Designing a minibinder against a GCN5-related N-acetyltransferase

Our target is a GCN5-related N-acetyltransferase from Euzebya, possibly just one domain of the protein. The site spans a helix bearing several acidic side chains, a hydrophobic patch on the neighboring strands, and the loops around them.

Here is the target sequence: MTWLESRPPERIAGDGVVLQRAHADHIDGLVEAVQESLPELQRWMPWAIDDYGPAEAREWQQGCDDQWPAGGGFAYVILEDDRIVGTVGLINRLEPGWLEIGYWVRTPSTGKRLARRATAALIEATRTHLPEVEGVAIHHAVGNDASRSVPIGLDFVYVGESEPTPDRPFQQVTEAVWRLPLL

And here is the 93-residue starting binder: MSEREPITVLYLDEAEERYRWRQFDTADEALAFLAEEGVTRAAVYLPDSSGISEETAARVASLPPEQAERAMAGYFGGGGSREDLRRYAERLR

Here is the predicted structure of the unmutated complex.
């Protein structure tokens, strides 16, 4: 909050995609996208439970609503032809000057280029609208090749692995860490 | 000097098998609490990064523990760790 006073746009146009600030009106479409993608998401995402439904999406949305004005996180649904095909966002939990990027895309989409295009649009919006940001990072589970393809395709620098943090409620795996300076 | 927004901690109360939440004015108070209570699982929400409202913290803590943990995992980035709390204290030194 103290280092990040700017806020990104609520809508970002990208290459064949639109990033729209996540809103409660998106919950039904988000649930559909998650449910259609559960087999792939469950390999890597602890929040993607078998019974994922509107209650889980509402919980996520409440967090999104809290984080945006606080500068703690900026979540978007990814729209392709007005359909929700995933999410992408900025997460303010690294050292000052650095934001983490998180993303996923629904399984039936044409694959990793959709996540790459959404991430590229978010990076450009970050560069343009958040002058305090020195760089962005991507953390993904080691072995998650789909997630790994995005930082490779966007020329991030691999900086190593981070070990699990046992006292956090949900991080259980070693993650690969990628960084992209913006200044 | 004006005070910063408080540090919020969601932590597992193992005796009650539920999450609780607390706020602290300083990182040293939060660290002391976590150590003295023997807390093994906690998410830390720092005012200069990913904060959390009291309303959301209370709501998440009211969930059964597995649901609370999933909600924390589903929040964009979840909370930080004890190490993030120590780094926060060093930034304010």
């Amino acid at each position: 909050m103290t280092w990040l006073e700017s806020r990104p746009p609520e809508r970002i146009a990208g290459d064949g995609v639109v990033l729209q600030r996540a809103h409660a009106d998106h919950i039904d479409g988000l649930v559909e996208a998650v449910q259609e993608s559960l087999p792939e998401l469950q390999r890597w995402m602890p929040w993607a439970i078998d019974d994922y439904g509107p209650a889980e999406a509402r919980e996520w949305q409440q967090g999104c609503d809290d984080q945006w004005p606080a500068g703690g996180g900026f979540a978007y649904v990814i729209l392709e032809d007005d359909r929700i095909v995933g999410t992408v966002g900025l997460i303010n939990r690294l050292e000052p000057g650095w934001l983490e990027i998180g993303y996923w895309v629904r399984t039936p989409s044409t694959g990793k280029r959709l996540a790459r295009r959404a991430t590229a649009a978010l990076i450009e919006a970050t560069r343009t609208h958040l002058p305090e940001v020195e760089g962005v990072a991507i953390h993904h589970a080691v072995g998650n090749d789909a997630s790994r393809s995005v930082p490779i395709g966007l020329d991030f620098v691999y900086v190593g692995e981070s070990e699990p943090t046992p006292d956090r409620p949900f991080q259980q795996v070693t993650e690969a860490v990628w960084r992209l300076p913006l200044l | 000097m004006s005070e910063r927004e408080p540090i919020t901690v969601l932590y597992l109360d193992e005796a009650e098998e539920r999450y609780r939440w607390r706020q602290f004015d300083t990182a040293d108070e939060a660290l002391a609490f976590l150590a003295e209570e023997g807390v093994t699982r906690a998410a830390v929400y720092l005012p200069d990064s990913s904060g959390i409202s009291e309303e959301t913290a209370a709501r998440v803590a009211s969930l059964p523990p597995e649901q609370a943990e999933r909600a924390m995992a589903g929040y964009f980035g979840g909370g930080g760790s004890r190490e993030d709390l120590r780094r926060y204290a060093e930034r304010l030194r």

All structures and effects on binding here are computed, with each outcome reflecting how a predicted interface is judged, and none is measured.

At the start, binder Phe76 lies against target Trp60, Ala75, Gly89 and Ile91. The binder loop carrying Ser49 and Ser50 runs past target Asn92, and several binder side chains gather around target Pro169. Each design mutates the running best, which is initially this starting binder.

We begin with R59K and F76Y, which together lower predicted affinity relative to that baseline. Beforehand, binder Arg59 forms a salt bridge with target Glu59, and binder Phe76 occupies the hydrophobic patch. A hydroxyl could be costly to bury there, but the variant cannot be placed reliably, so we cannot say which mutation is responsible.

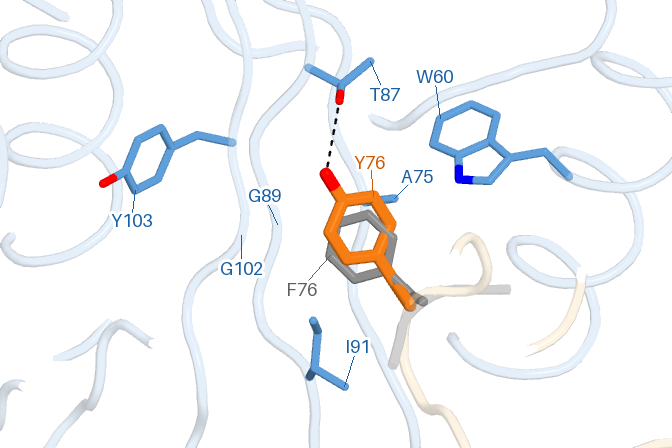
F76Y near target Trp60, Ala75 and Ile91, with the old side chain in gray, the new one in orange and target residues in blue. These views use one predicted model apiece and draw its polar contacts as dashes; the text counts only contacts that most of the models share.

What S50G with G74Q does to predicted binding is improve it greatly. Binder position 50 gives up a backbone hydrogen bond with target Asn92 and is left with little contact. In the binder's third helix, Gly74 only grazes target Trp47, whereas Gln74 reaches target Trp60. Binder Asp48 and Ser49 also gain hydrogen bonds, to target Thr2 and Asn92 respectively. The longer side chain, a more flexible loop, or both may help. We carry both mutations forward.

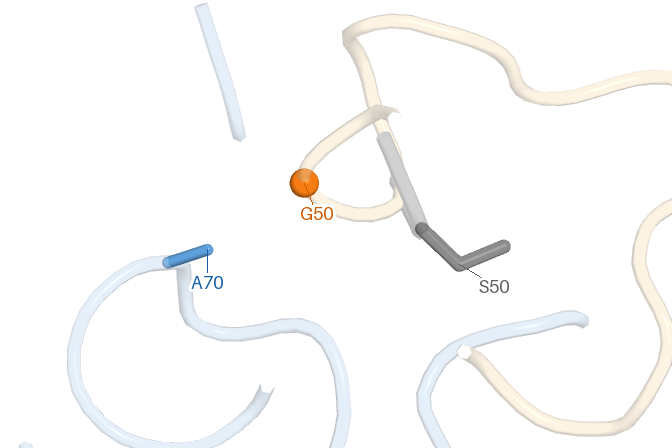
S50G beside target Ala70, with the old binder laid onto the new pose.

For A71T with Y75E, the computed effect on binding is unfavorable. Binder position 71 touches target Glu59 either way, but Glu75 loses the tyrosine's packing against target Gly63 and Asp66. Replacing a ring with a negative charge beside an acidic helix is a plausible cost, though the threonine may contribute.

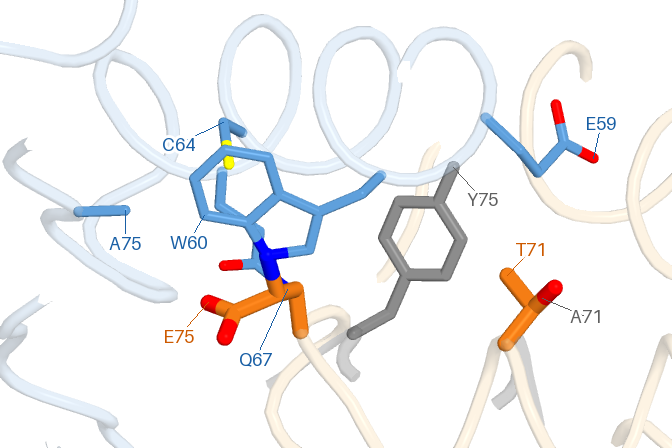
Y75E and A71T among target Glu59, Trp60 and Gln67, with the old binder laid onto the new pose.

Against the running best, D48V with G50S sharply lowers predicted affinity. Binder Asp48 makes backbone hydrogen bonds to target Thr2 and Asn92, while valine simply rests against target Met1 and Thr2. Binder Ser50 recovers its backbone bond with target Asn92, but farther away, bonds to target Asp167 and Arg168 disappear. Perhaps the altered loop shifts how the whole binder sits.

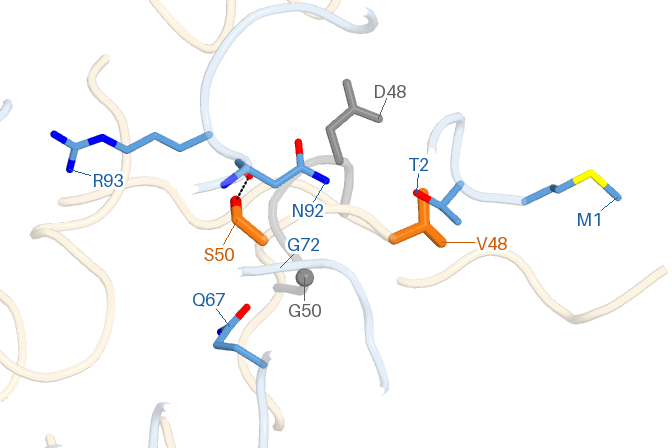
D48V and G50S near target Met1, Thr2 and Asn92, with the old binder laid onto the new pose.

The design combining G50A and Y75F is expected to reduce binding. Binder Ala50 touches target Gly72 and bonds with the backbone of target Asn92, but its neighbors Asp48 and Ser49 lose hydrogen bonds. Binder Phe75 keeps the tyrosine's contact with target Gly63 and drops the one with Asp66. Either change could account for the result.

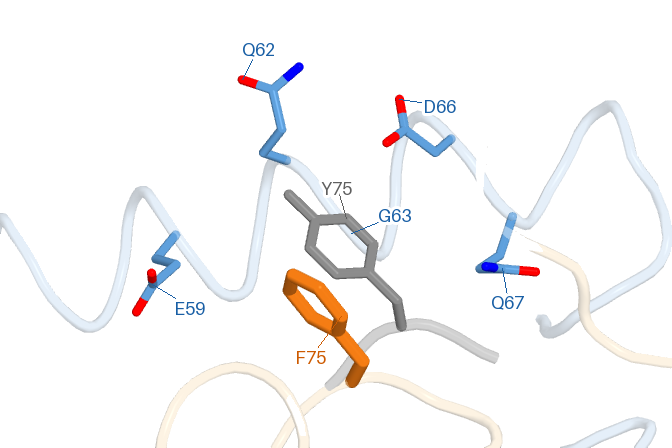
Y75F alongside target Gln62, Gly63, Asp66 and Gln67.

Next is D48P, whose predicted effect is strongly unfavorable. Binder Asp48 uses its backbone to bond with target Thr2 and Asn92. Proline has no amide hydrogen and restricts backbone shape, so it could disrupt that arrangement, although this variant yields no trustworthy placement in which to check.

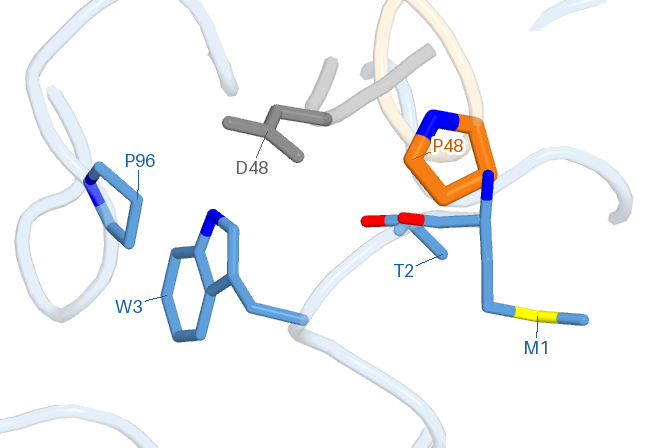
D48P near target Met1, Thr2 and Trp3, with the variant laid onto the earlier design's pose.

With the running best as the baseline, S49Q raises predicted affinity. Binder Ser49 touches target Asn92 and hydrogen bonds to its backbone. Glutamine gives up that bond but lies along both Asn92 and Arg93 of the target, so its extra reach is a likely benefit. Elsewhere, binder Ala43 regains contact with target Pro169. This becomes the running best.

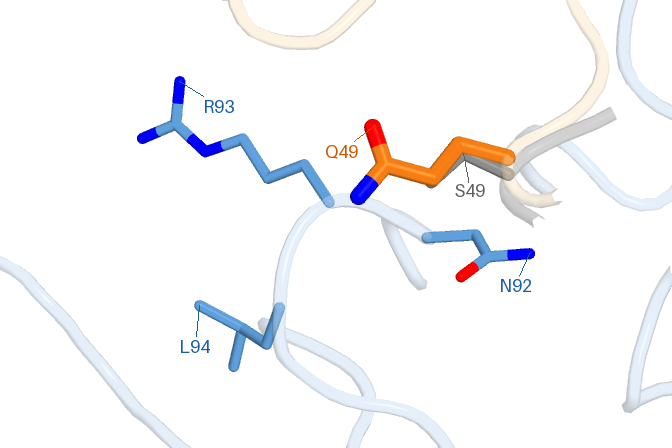
S49Q beside target Asn92, Arg93 and Leu94.

What G50A alone does to modelled binding is reduce it. Where glycine makes only glancing contacts, alanine meets target Gly72 and forms the backbone bond with target Asn92. However, binder Gln49 loses its packing against that same asparagine. The backbone bond, it seems, is not enough by itself to improve the interface.

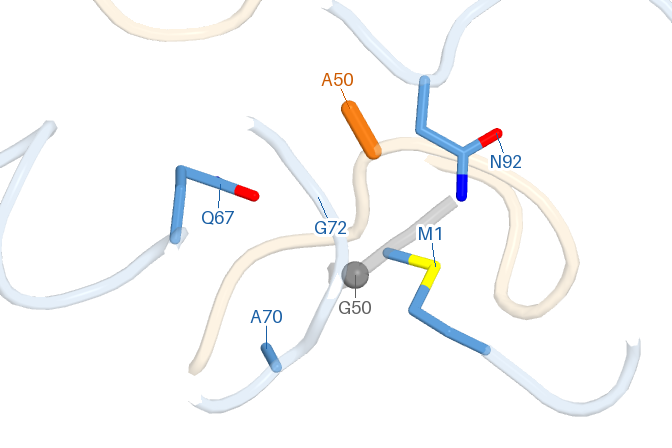
G50A among target Gln67, Ala70, Gly72 and Asn92.

For G50F with V60I, the predicted effect on binding is favorable. Binder Phe50 also makes the backbone bond with target Asn92, and its ring packs against target Gln67 and Ile91, as neither glycine nor alanine does. Binder position 60 hardly meets target Glu59 before or after. The contacts therefore point to the ring, though the pairing leaves that unproven. Meanwhile, binder Gln74 moves from target Trp60 to Glu56 and Glu59, and bonds to the backbone of target Trp47. We keep both mutations.

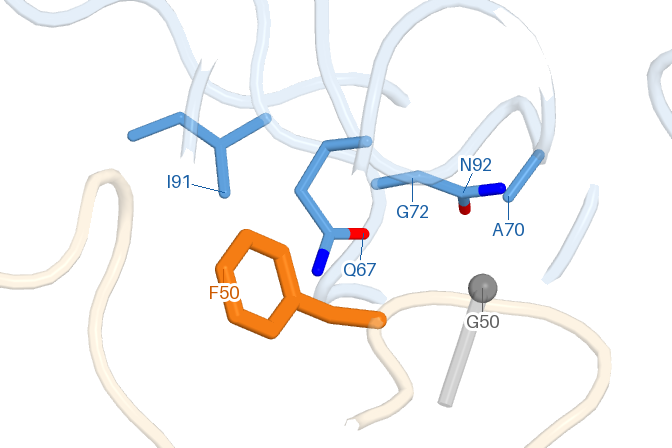
G50F with target Gln67, Ile91 and Asn92.

Compared with this new running best, D48W with A73F lowers computed affinity. Binder Trp48 keeps the backbone bond to target Thr2 and adds packing there, while binder Phe73 extends beyond target Phe170 to Pro46 and Trp47. Yet binder Ala42 loses its backbone bond with target Asp167, and binder Ala71 leaves target Glu59. The added bulk may unseat other parts of the interface.

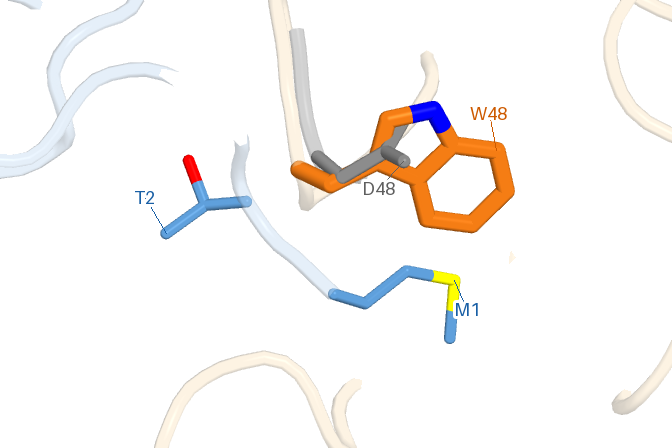
D48W beside target Met1 and Thr2.

The Q49H and M72W design is predicted to weaken binding. Binder His49 retains the glutamine's hydrogen bond to the backbone of target Leu94 and adds contact with Arg93. Binder Trp72 covers target Pro169 and Phe170, as methionine does, plus Arg168. These local contacts do not explain the decline, but the loss of hydrogen bonds from binder Arg41 to target Pro169 and binder Asp48 to target Thr2 might.

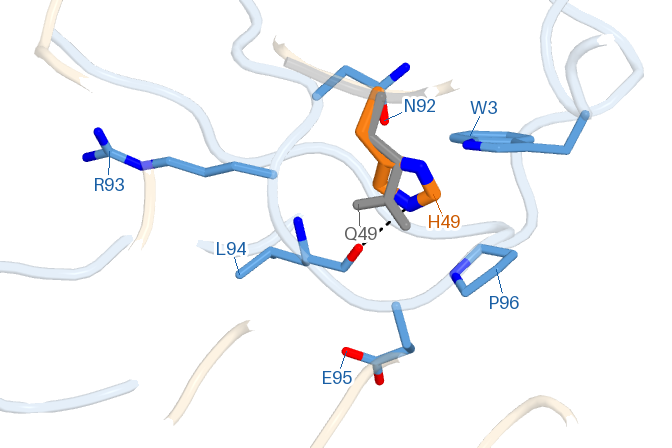
Q49H near target Asn92, Arg93, Leu94 and Pro96.

Now take Y75F alone, where the computed effect is unfavorable for binding. Binder Tyr75 hydrogen bonds to target Asp66 and Gln67. Without the hydroxyl those bonds vanish, and the ring settles toward target Cys64, Ala75 and Ile91, while binder Gln74 loses its bond to target Trp47. We can infer that the hydroxyl helps hold this stretch of the binder in position.

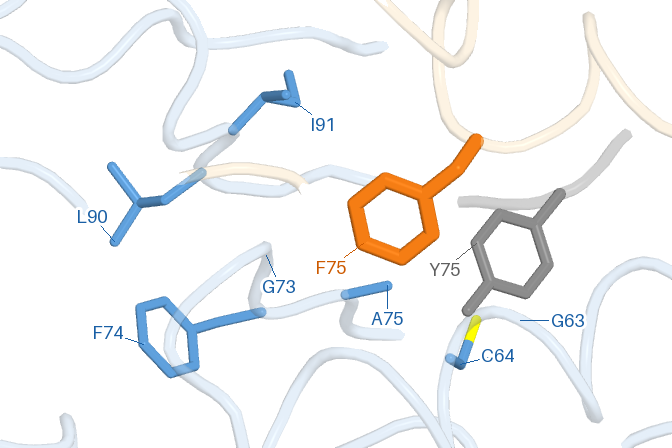
Y75F among target Gly63, Cys64, Ala75 and Ile91, with the old binder laid onto the new pose.

Relative to the running best, E69S with G77R lowers predicted affinity by a wide margin. Binder Ser69 loses the glutamate's packing against target Pro169. Binder Gly77 bonds through its backbone to target Arg93, whereas arginine brings a positive charge up against that residue, even as it forms a salt bridge with target Glu100. Repulsion and lost packing may both matter.

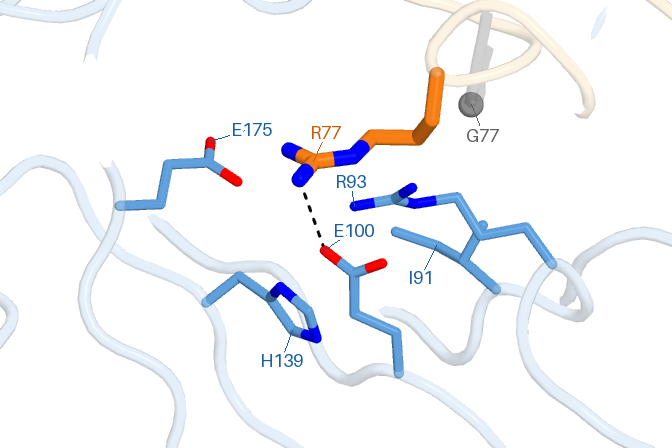
G77R near target Ile91, Arg93 and Glu100.

What A43M with A71Y does to predicted binding is reduce it severely. Binder Ala43, on the third strand, sits against target Pro169, and binder Ala71, on the third helix, against target Glu59. One or both may lack room for a larger side chain, but with no dependable placement for the variant, crowding remains a guess.

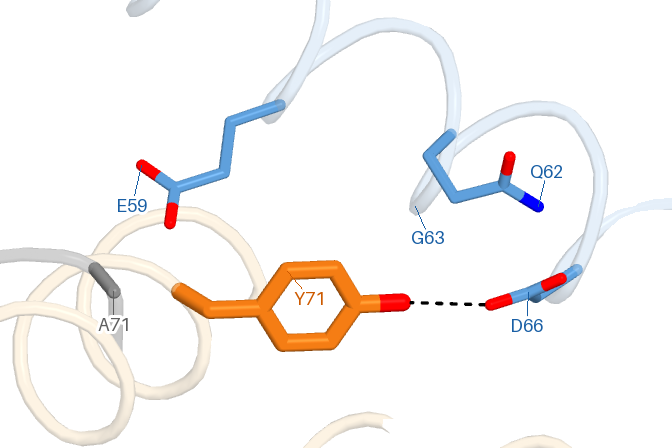
A71Y alongside target Glu59, Gln62, Gly63 and Asp66.

For G78R, the predicted effect on binding is strongly unfavorable. As at the neighboring position in this binder loop, a glycine's backbone bond to target Arg93 gives way to an arginine pressed against a like charge, with a salt bridge to target Glu100. Binder Arg41 and Ala42 also lose their hydrogen bonds, to target Pro169 and Asp167 respectively. Because this mutation comes alone, it gives firmer evidence that a bulky, positive side chain suits this spot poorly.

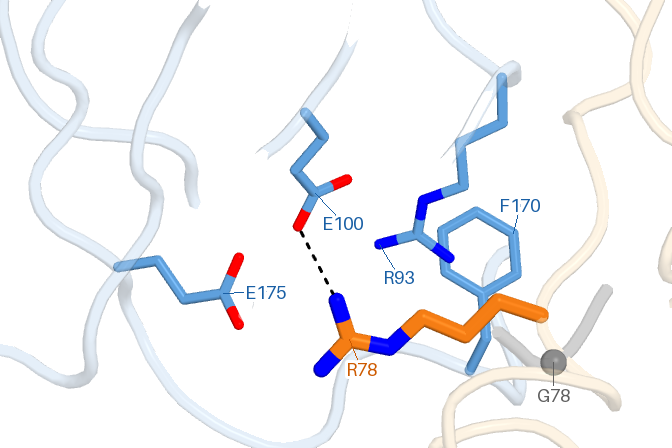
G78R near target Arg93, Glu100 and Phe170.

With the running best as the baseline, Q49A lowers expected affinity. Alanine still touches target Asn92 but cannot make the glutamine's hydrogen bond to target Leu94. Binder Phe50 also loses its packing against target Gln67 and Ile91 and its backbone bond with Asn92, suggesting that binder Gln49 helps position its neighbor.

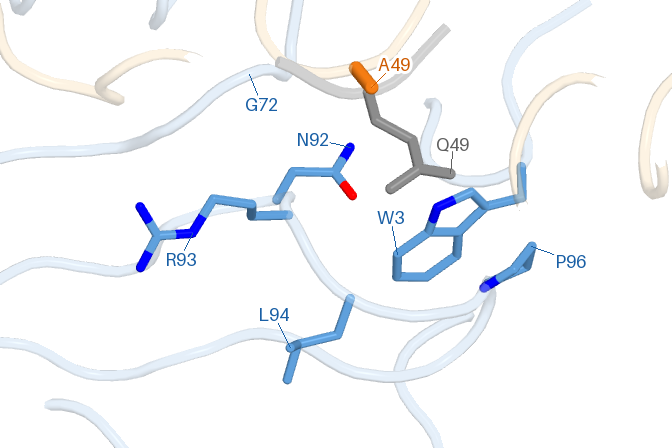
Q49A beside target Asn92, Arg93 and Leu94.

What Q74E does to predicted binding is essentially nothing. Glutamate loses the glutamine's hydrogen bond to the backbone of target Trp47 but keeps its packing against target Trp47, Glu56 and Glu59. Shape may matter more here than that bond or the nearby negative charges. The running best keeps its glutamine.

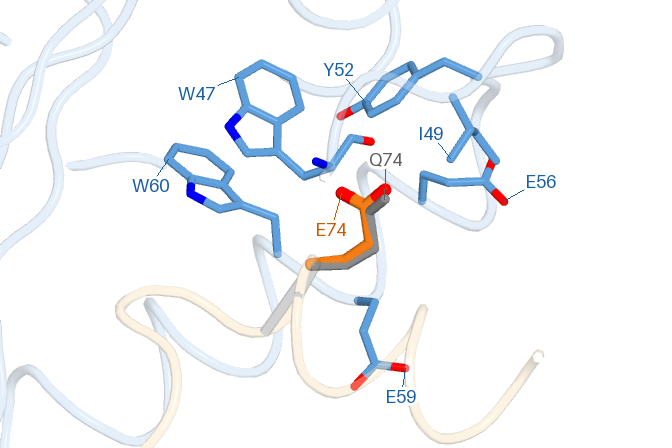
Q74E among target Trp47, Glu56 and Glu59.

The best design overall thus carries S49Q, S50F, V60I and G74Q relative to the start. It is predicted to bind far better than the starting binder, and its interface is modelled with confidence.

Here is its sequence: MSEREPITVLYLDEAEERYRWRQFDTADEALAFLAEEGVTRAAVYLPDQFGISEETAARIASLPPEQAERAMAQYFGGGGSREDLRRYAERLR

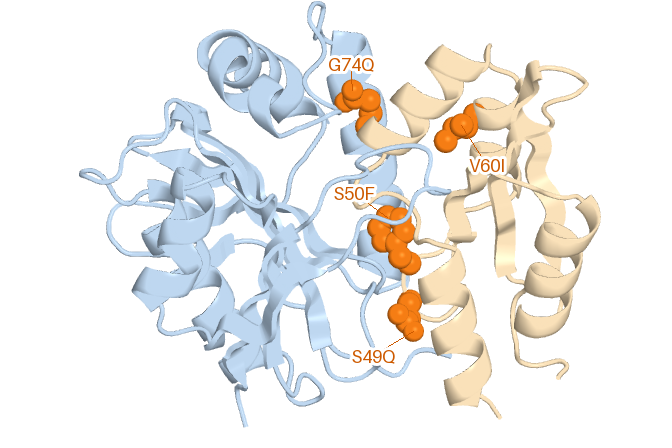
The whole final complex, with the target in pale blue, the binder in pale orange and the side chains that differ from the start as orange spheres.

So what does this target want from a binder? Along target Asn92, the predictions favor glutamine at binder position 49, reaching the backbone of target Leu94, and phenylalanine at 50, covering target Gln67 and Ile91, with aspartate retained at 48. Against the target's helix and hydrophobic patch, they favor a glutamine-sized side chain at binder position 74, tyrosine with its hydroxyl at 75, and phenylalanine at 76. The support for binder Phe50, Gln74 and Phe76 rests on paired mutations, so it is less direct.

The predictions also favor keeping binder Gly77 and Gly78, whose backbones bond to target Arg93, and preserving the contacts around target Asp167, Pro169 and Phe170. They argue against arginine beside target Arg93, proline at binder position 48 and alanine at 49 or 50, and more tentatively against extra bulk at binder positions 43, 71, 72 and 73. In these models, a new local contact often comes at the price of hydrogen bonds elsewhere, so each side chain has to suit the interface as a whole.